# A nanobody interface with an excisionase family protein

The starting design is a 126-residue nanobody (VHH) that rests all three of its CDR loops on an excisionase family DNA binding protein from Deinococcus yavapaiensis KR-236.

Target sequence: MSDGVPNVLSLSVTADVLGVSYETLRGQADRGHVACVQFTPRGKRWVRREEVERLARMLHVIPDFSHAL

Starting nanobody: QVQLQESGGGLVQAGGSLRLSCAASERSDLFDASGWFRQGPGKEREFAAAISYTGGRIYYADSVKGRFTISRDNDKNTVYLQMNSLKPDDTAVYYCAAAVEEPGFGPGRPEDYDYWGQGTQVTVSS

A model of the two together, with the target as the first chain:
Amino acid sequence: MSDGVPNVLSLSVTADVLGVSYETLRGQADRGHVACVQFTPRGKRWVRREEVERLARMLHVIPDFSHAL
Amino acid sequence: QVQLQESGGGLVQAGGSLRLSCAASERSDLFDASGWFRQGPGKEREFAAAISYTGGRIYYADSVKGRFTISRDNDKNTVYLQMNSLKPDDTAVYYCAAAVEEPGFGPGRPEDYDYWGQGTQVTVSS
Repeated sequence: MSDGVPNVLSLSVTADVLGVSYETLRGQADRGHVACVQFTPRGKRWVRREEVERLARMLHVIPDFSHAL
Repeated sequence: QVQLQESGGGLVQAGGSLRLSCAASERSDLFDASGWFRQGPGKEREFAAAISYTGGRIYYADSVKGRFTISRDNDKNTVYLQMNSLKPDDTAVYYCAAAVEEPGFGPGRPEDYDYWGQGTQVTVSS
């Protein structure tokens, strides 16, 4: 609410926010190591902001949420 | 439903420039990647360029690298292809494509794109 950042981010935006390889992040998500939400069976996978922040802490990176605006 | 509409094609002399536009009927945040493919006379459709939603990943086919520039304006739901130093071999129908989820193994596979424009003709004369 307060900073304009959405509550869910795509995997593509998440990779940019975390500054990590998209291929690696997508691969981790495919293996079930990134908590994702799909609103349809074949739809885009979304990562909740809290999961993005958890991944940032685990990777020891400062997330740049300006990529989500 | 999502519609992609290309514009900016036409006839140009070799060495000239054209700028293609691809306007989407829906918000650009529905797509994590957008790209351009082209199909020349008697050839199969081939990858030309792609860009991620954020602009953080940009890809070009070797045949266009250094001459073409892909960009996007997310406020206008529009993706552009600036084509400079055009050659007769660039003659093709150019197709805009968009993917709901960014392709994982590079952007060059047409089957990874969910939406396609109808194409715009670019003809480069000698």

Residues are numbered sequentially along each chain, not by an antibody scheme. All structures and effects on binding described here are computed predictions, not laboratory measurements.

In the binder's CDR1, D32 forms a salt bridge with target K44. In CDR2, Y53, T54 and R57 lie against the target helix bearing S12, V13 and D16. In CDR3, E101 pairs with target R26 and R45, while E102 meets target S12, Y22 and R26. Each variant is made from, and compared with, the best design so far, called the current lead.

## Around the target helix at S12 and D16

The first change, G56->V, replaces a CDR2 glycine that has no steady contact with the target. Engineered into the starting design, it tightens predicted binding. The valine rests against target D16, probably adding useful buried surface, although binder E102 stops packing against target S12. This variant becomes the current lead.

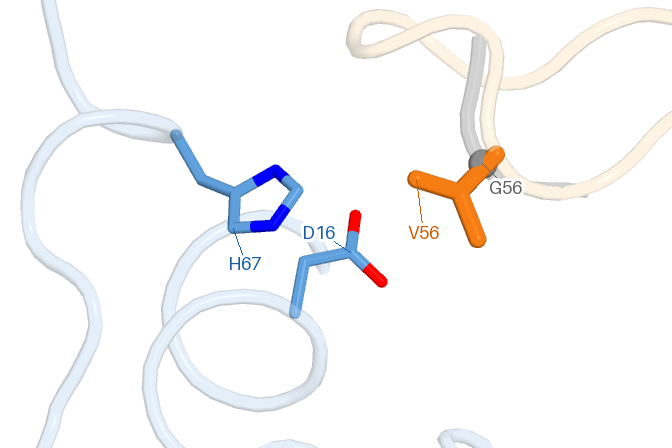
G56->V is shown with the old residue in gray, the new one in orange and target D16 and H67 in blue. Here and below, any dashes link polar atoms that lie close in one sampled model; the description keeps to bonds found in a majority of the models.

T54->N alters a nearby threonine that both hydrogen-bonds to target D16 and packs against it. In the model, this looks like a large step backward. Asparagine keeps the hydrogen bond but not the packing, and binder Y53 loses its hold on target V13. A polar group alone seems insufficient here.

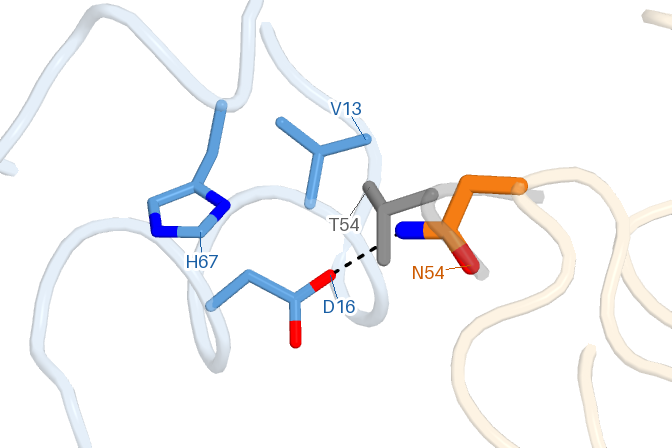
T54->N is shown with target V13, D16 and H67.

The next variant combines D32->F and E102->Y. Binder D32 touches target S10, S12 and K44, while E102 touches target S12, Y22 and R26. The pair is predicted to be strongly unfavorable for binding. No reliable bound arrangement emerges. Lost charge and added bulk are both plausible causes, and neither change can be singled out.

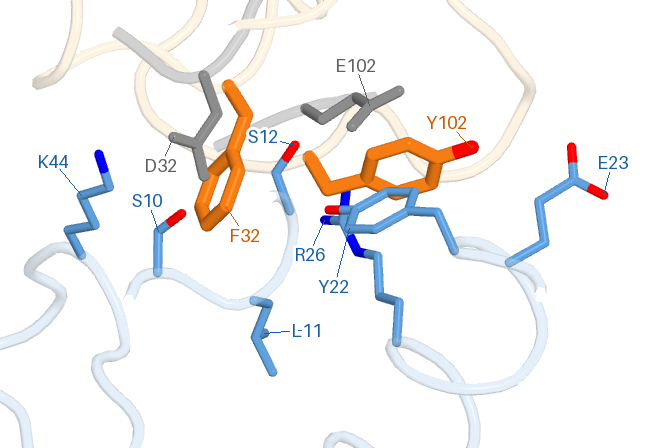
D32->F and E102->Y are laid onto the current lead's pose near target S10, S12, Y22, R26 and K44.

T54->S removes a methyl group from the threonine facing target D16. Built into the current lead, it loosens predicted binding, though less than asparagine does. Serine keeps both the hydrogen bond and the packing, so the contacts do not explain the loss. Threonine's branched shape may simply fit more snugly.

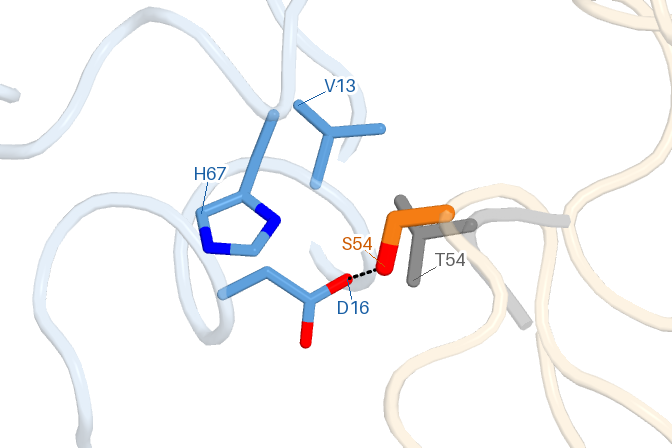
T54->S appears beside target V13, D16 and H67.

D32->S replaces the aspartate that hydrogen-bonds to target S10, lies against S12 and pairs with K44. The variant looks like a major setback for predicted binding, and the nanobody can no longer be placed with confidence. A neutral hydroxyl probably cannot stand in for a carboxylate beside the lysine.

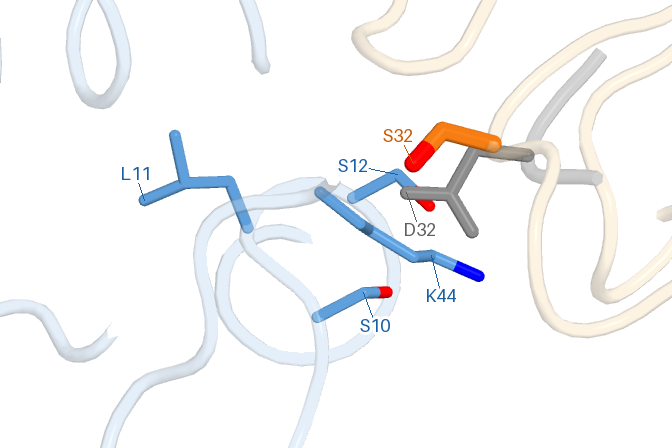
D32->S is shown with target S10, S12 and K44.

T54->Y and R57->I together alter two partners of target D16. The threonine hydrogen-bonds to it, while the arginine forms a salt bridge with it and also touches target S12 and Y22. The combination is computed to be highly unfavorable. Its pose is uncertain, and either crowding by tyrosine or loss of the positive charge could be responsible.

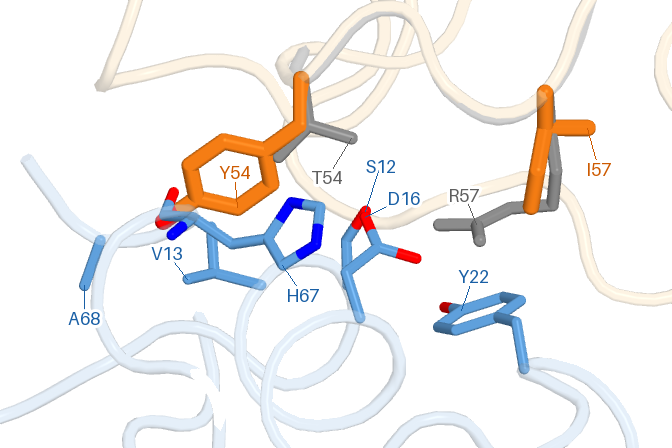
T54->Y and R57->I are overlaid on the current lead's pose near target S12, V13, D16 and Y22.

## CDR1 and target K44

D32->H puts an imidazole ring in place of the acid paired with target K44. Introduced into the current lead, it sharply weakens predicted binding and leaves no dependable pose. Histidine is larger and has no negative charge, which likely makes it a poor partner for lysine.

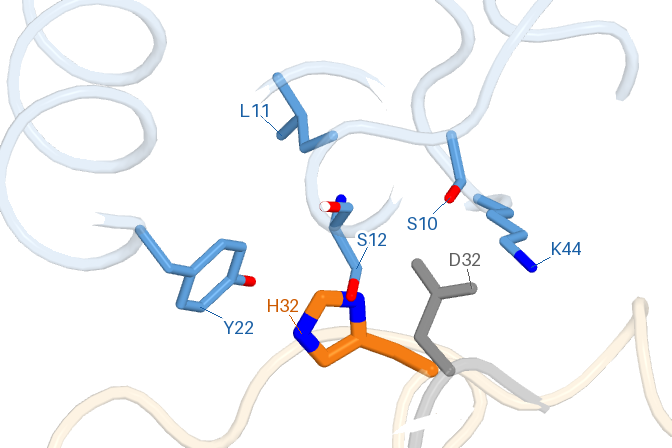
D32->H is laid onto the current lead's pose beside target S10, S12, Y22 and K44.

L30->R changes a CDR1 residue that hydrogen-bonds to target K44 through its backbone. This looks like a step backward in the prediction. Arginine only grazes the lysine, perhaps because repulsion between the two positive charges shifts the loop.

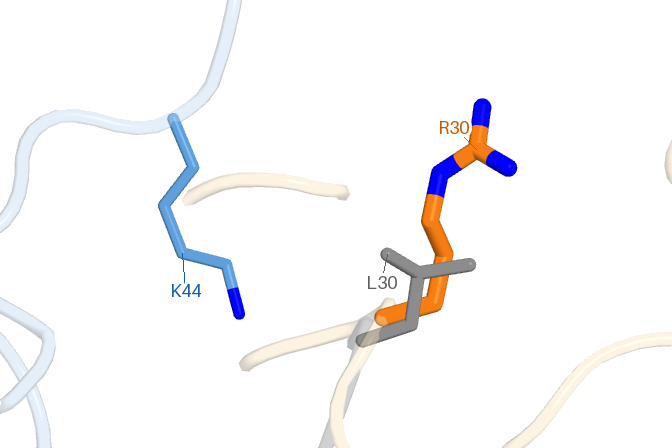
L30->R appears next to target K44.

D32->N comes with Y53->S, altering both the acid at target K44 and the ring resting on target V13. Together they are predicted to be very unfavorable, and the complex has no trustworthy pose. Asparagine nearly matches aspartate in shape, which points toward charge as a cause, but the missing ring may also contribute.

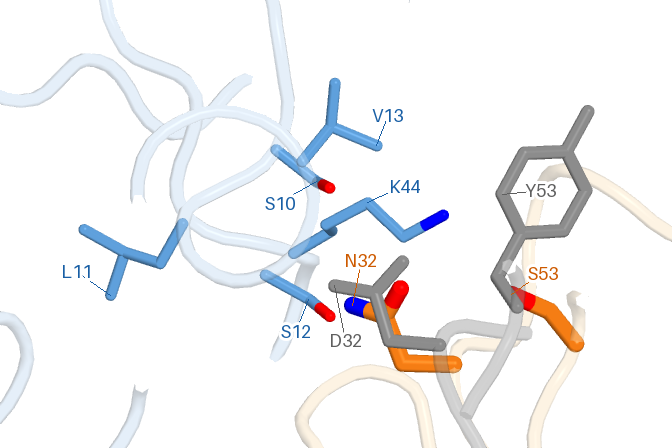
D32->N and Y53->S are shown with target S10, S12, V13 and K44.

## Charged side chains around target Y22 and R45

R57->L replaces the arginine that pairs with target D16, hydrogen-bonds to S12 and leans on Y22. In the current lead, this change greatly loosens modelled binding. No convincing pose remains, presumably because leucine can supply neither polar interaction.

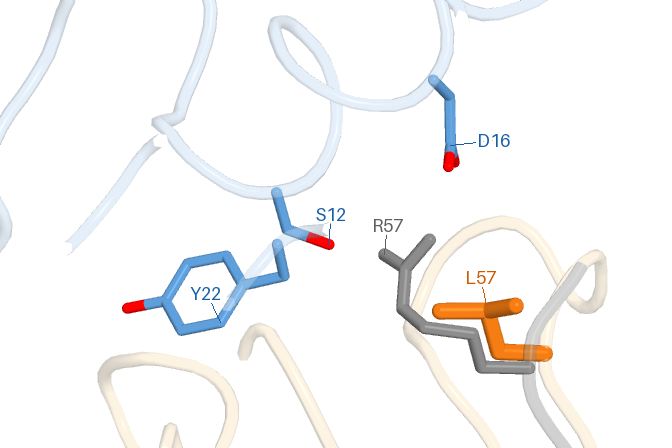
R57->L is drawn with target S12, D16 and Y22.

E102->D shortens a CDR3 acid that hydrogen-bonds to target S12, packs against Y22 and makes backbone hydrogen bonds to Y22 and R26. The variant looks much worse in the model. Aspartate keeps the target S12 and Y22 contacts but loses R26, and binder E101 loses its bond to the backbone of target R45. Binder F105 gains a backbone bond to target E23, suggesting that the shorter side chain rearranges the loop at a net cost.

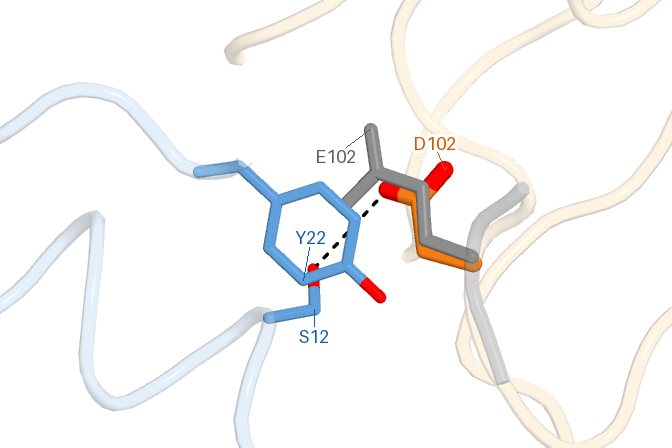
E102->D is shown with target S12 and Y22.

E101->Q neutralizes the glutamate that engages target R45 through a salt bridge and a hydrogen bond to its backbone. The change is predicted to be strongly unfavorable. Glutamine manages only a hydrogen bond to that arginine, while binder L30 and Y53 lose their respective contacts with target K44 and V13. The salt bridge may help seat the whole nanobody.

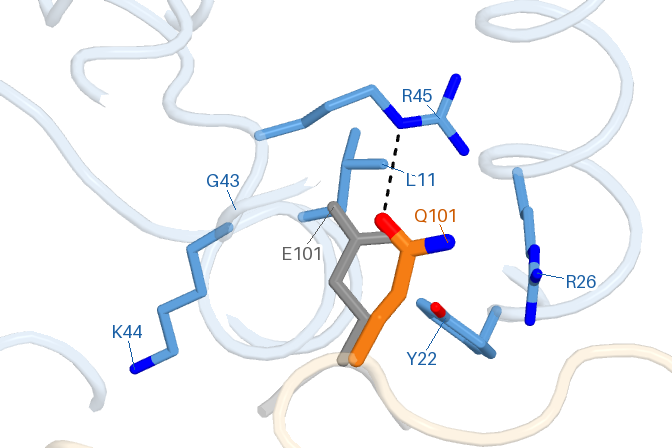
E101->Q appears among target Y22, R26, K44 and R45.

E101->D keeps the charge facing target R45 but shortens its reach. Engineered into the current lead, it greatly weakens predicted binding. Both interactions with the arginine survive, yet the same L30 and Y53 contacts disappear, along with the packing of binder T54 against target D16. Holding the bridge with a shorter side chain probably pulls the other loops out of place.

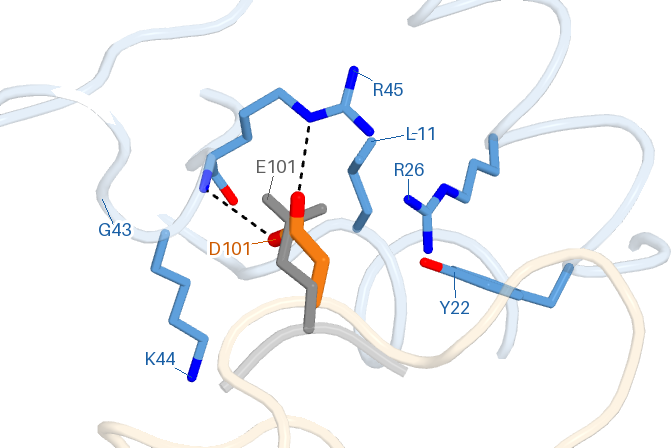
E101->D is drawn with target Y22, R26, K44 and R45.

## Across the three loops

Y53->L exchanges the CDR2 ring resting on target V13 for a smaller hydrophobic group. For predicted binding, this looks like a wash, and the current lead stays. Leucine scarcely reaches the valine, suggesting that the tyrosine's contact contributes little.

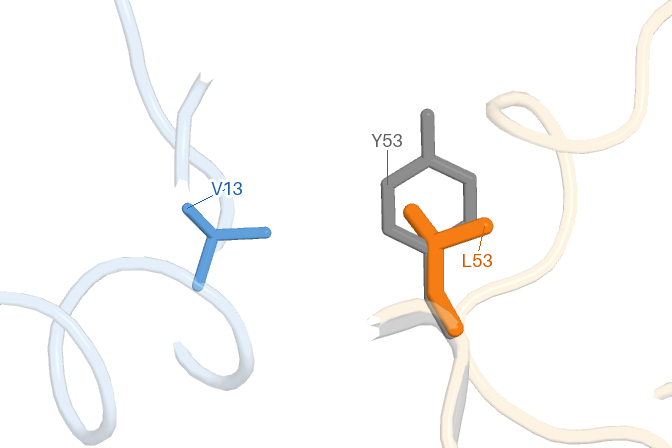
Y53->L is shown beside target V13.

D32->T places a branched, neutral residue where aspartate meets target S10, S12 and K44. It is computed to be highly unfavorable, with no reliable placement of the nanobody. As with serine and histidine, the missing carboxylate is the simplest explanation.

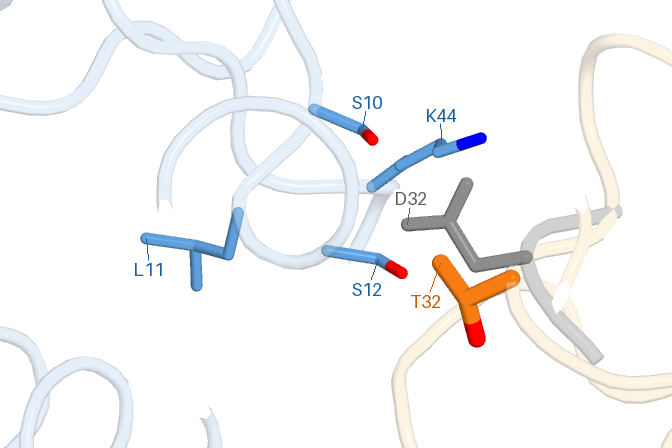
D32->T is overlaid on the current lead's pose near target S10, S12 and K44.

A33->L in CDR1 and F105->G in CDR3 replace two residues without steady target contacts. Built in together, they tighten predicted binding. G105 makes a backbone hydrogen bond to target E23, whereas L33 finds no lasting partner. Binder V56 also gains packing against target H67, while Y53 eases away from target V13. Glycine may let CDR3 settle closer, or leucine may support the loops internally, but their effects cannot be separated. Both are carried forward in the current lead.

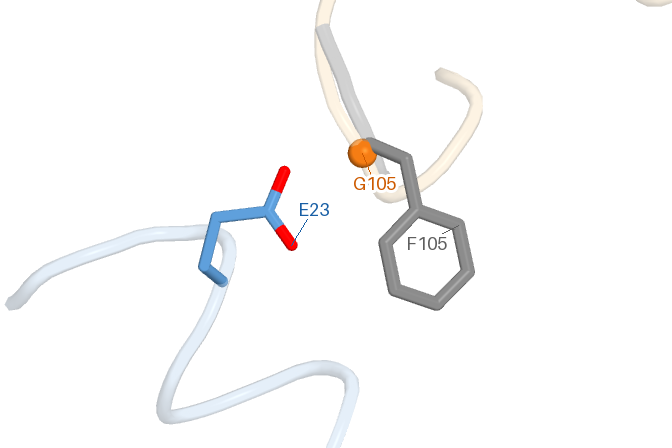
F105->G is shown with target E23.

R57->K retains a positive charge where arginine pairs with target D16, rests on Y22 and hydrogen-bonds to both the side chain and backbone of S12. The variant looks like a large step backward in the model, and its pose is uncertain. Charge alone appears inadequate, probably because lysine lacks arginine's flat guanidinium group, which can serve several partners at once.

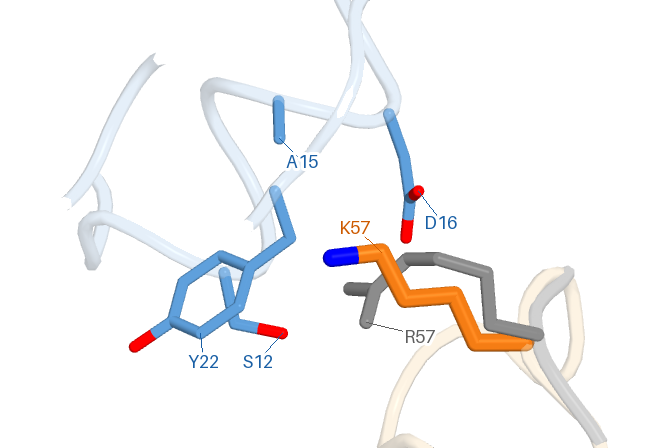
R57->K is laid onto the current lead's pose beside target S12, D16 and Y22.

Y53->W enlarges a ring that now only brushes target V13 and L69. The change is predicted to be favorable for binding. Tryptophan packs against target V13, A68 and L69, apparently spanning a hydrophobic patch that tyrosine and leucine cover poorly. This variant becomes the current lead.

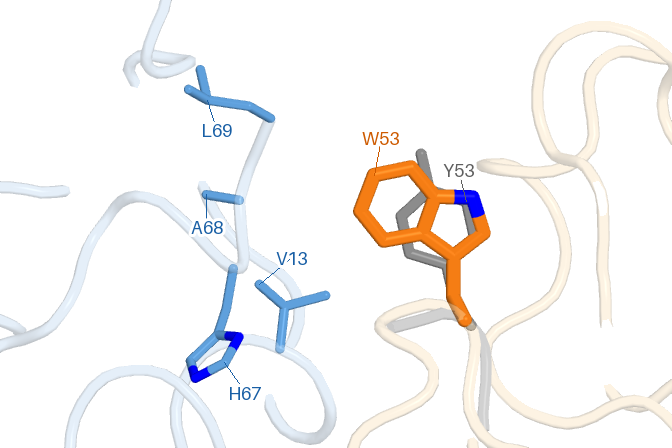
Y53->W appears with target V13, H67, A68 and L69.

## The whole interface

The best design overall carries A33->L, Y53->W, G56->V and F105->G. Its interface is modelled with confidence, and its predicted binding is far better than that of the starting design.

Final nanobody: QVQLQESGGGLVQAGGSLRLSCAASERSDLFDLSGWFRQGPGKEREFAAAISWTGVRIYYADSVKGRFTISRDNDKNTVYLQMNSLKPDDTAVYYCAAAVEEPGGGPGRPEDYDYWGQGTQVTVSS

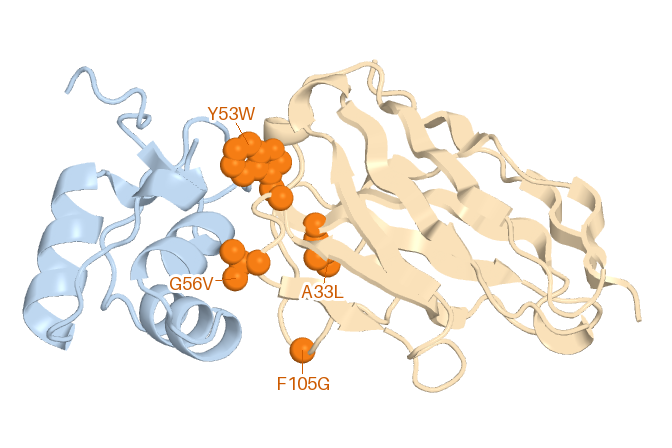
The final complex shows the target in pale blue and the binder in pale orange, with side chains that differ from the start as orange spheres.

The predictions favor a binder built on four precisely fitted charged residues: aspartate at 32 for target S10 and K44, arginine at 57 for target S12, D16 and Y22, glutamate at 101 for target R26 and R45, and glutamate at 102 for target S12, Y22 and R26. Around them, the preferred residues are threonine at 54 and valine at 56 against target D16 and H67, and tryptophan at 53 across target V13, A68 and L69. Leucine at 33 and glycine at 105 are supported only as a pair.

The predictions argue against removing any of the four charges, replacing threonine 54 with serine or asparagine, or placing arginine at 30 beside target K44. Even charge-preserving swaps, lysine at 57 or aspartate at 101 or 102, are best avoided, since this target appears to select for length and shape as well as charge.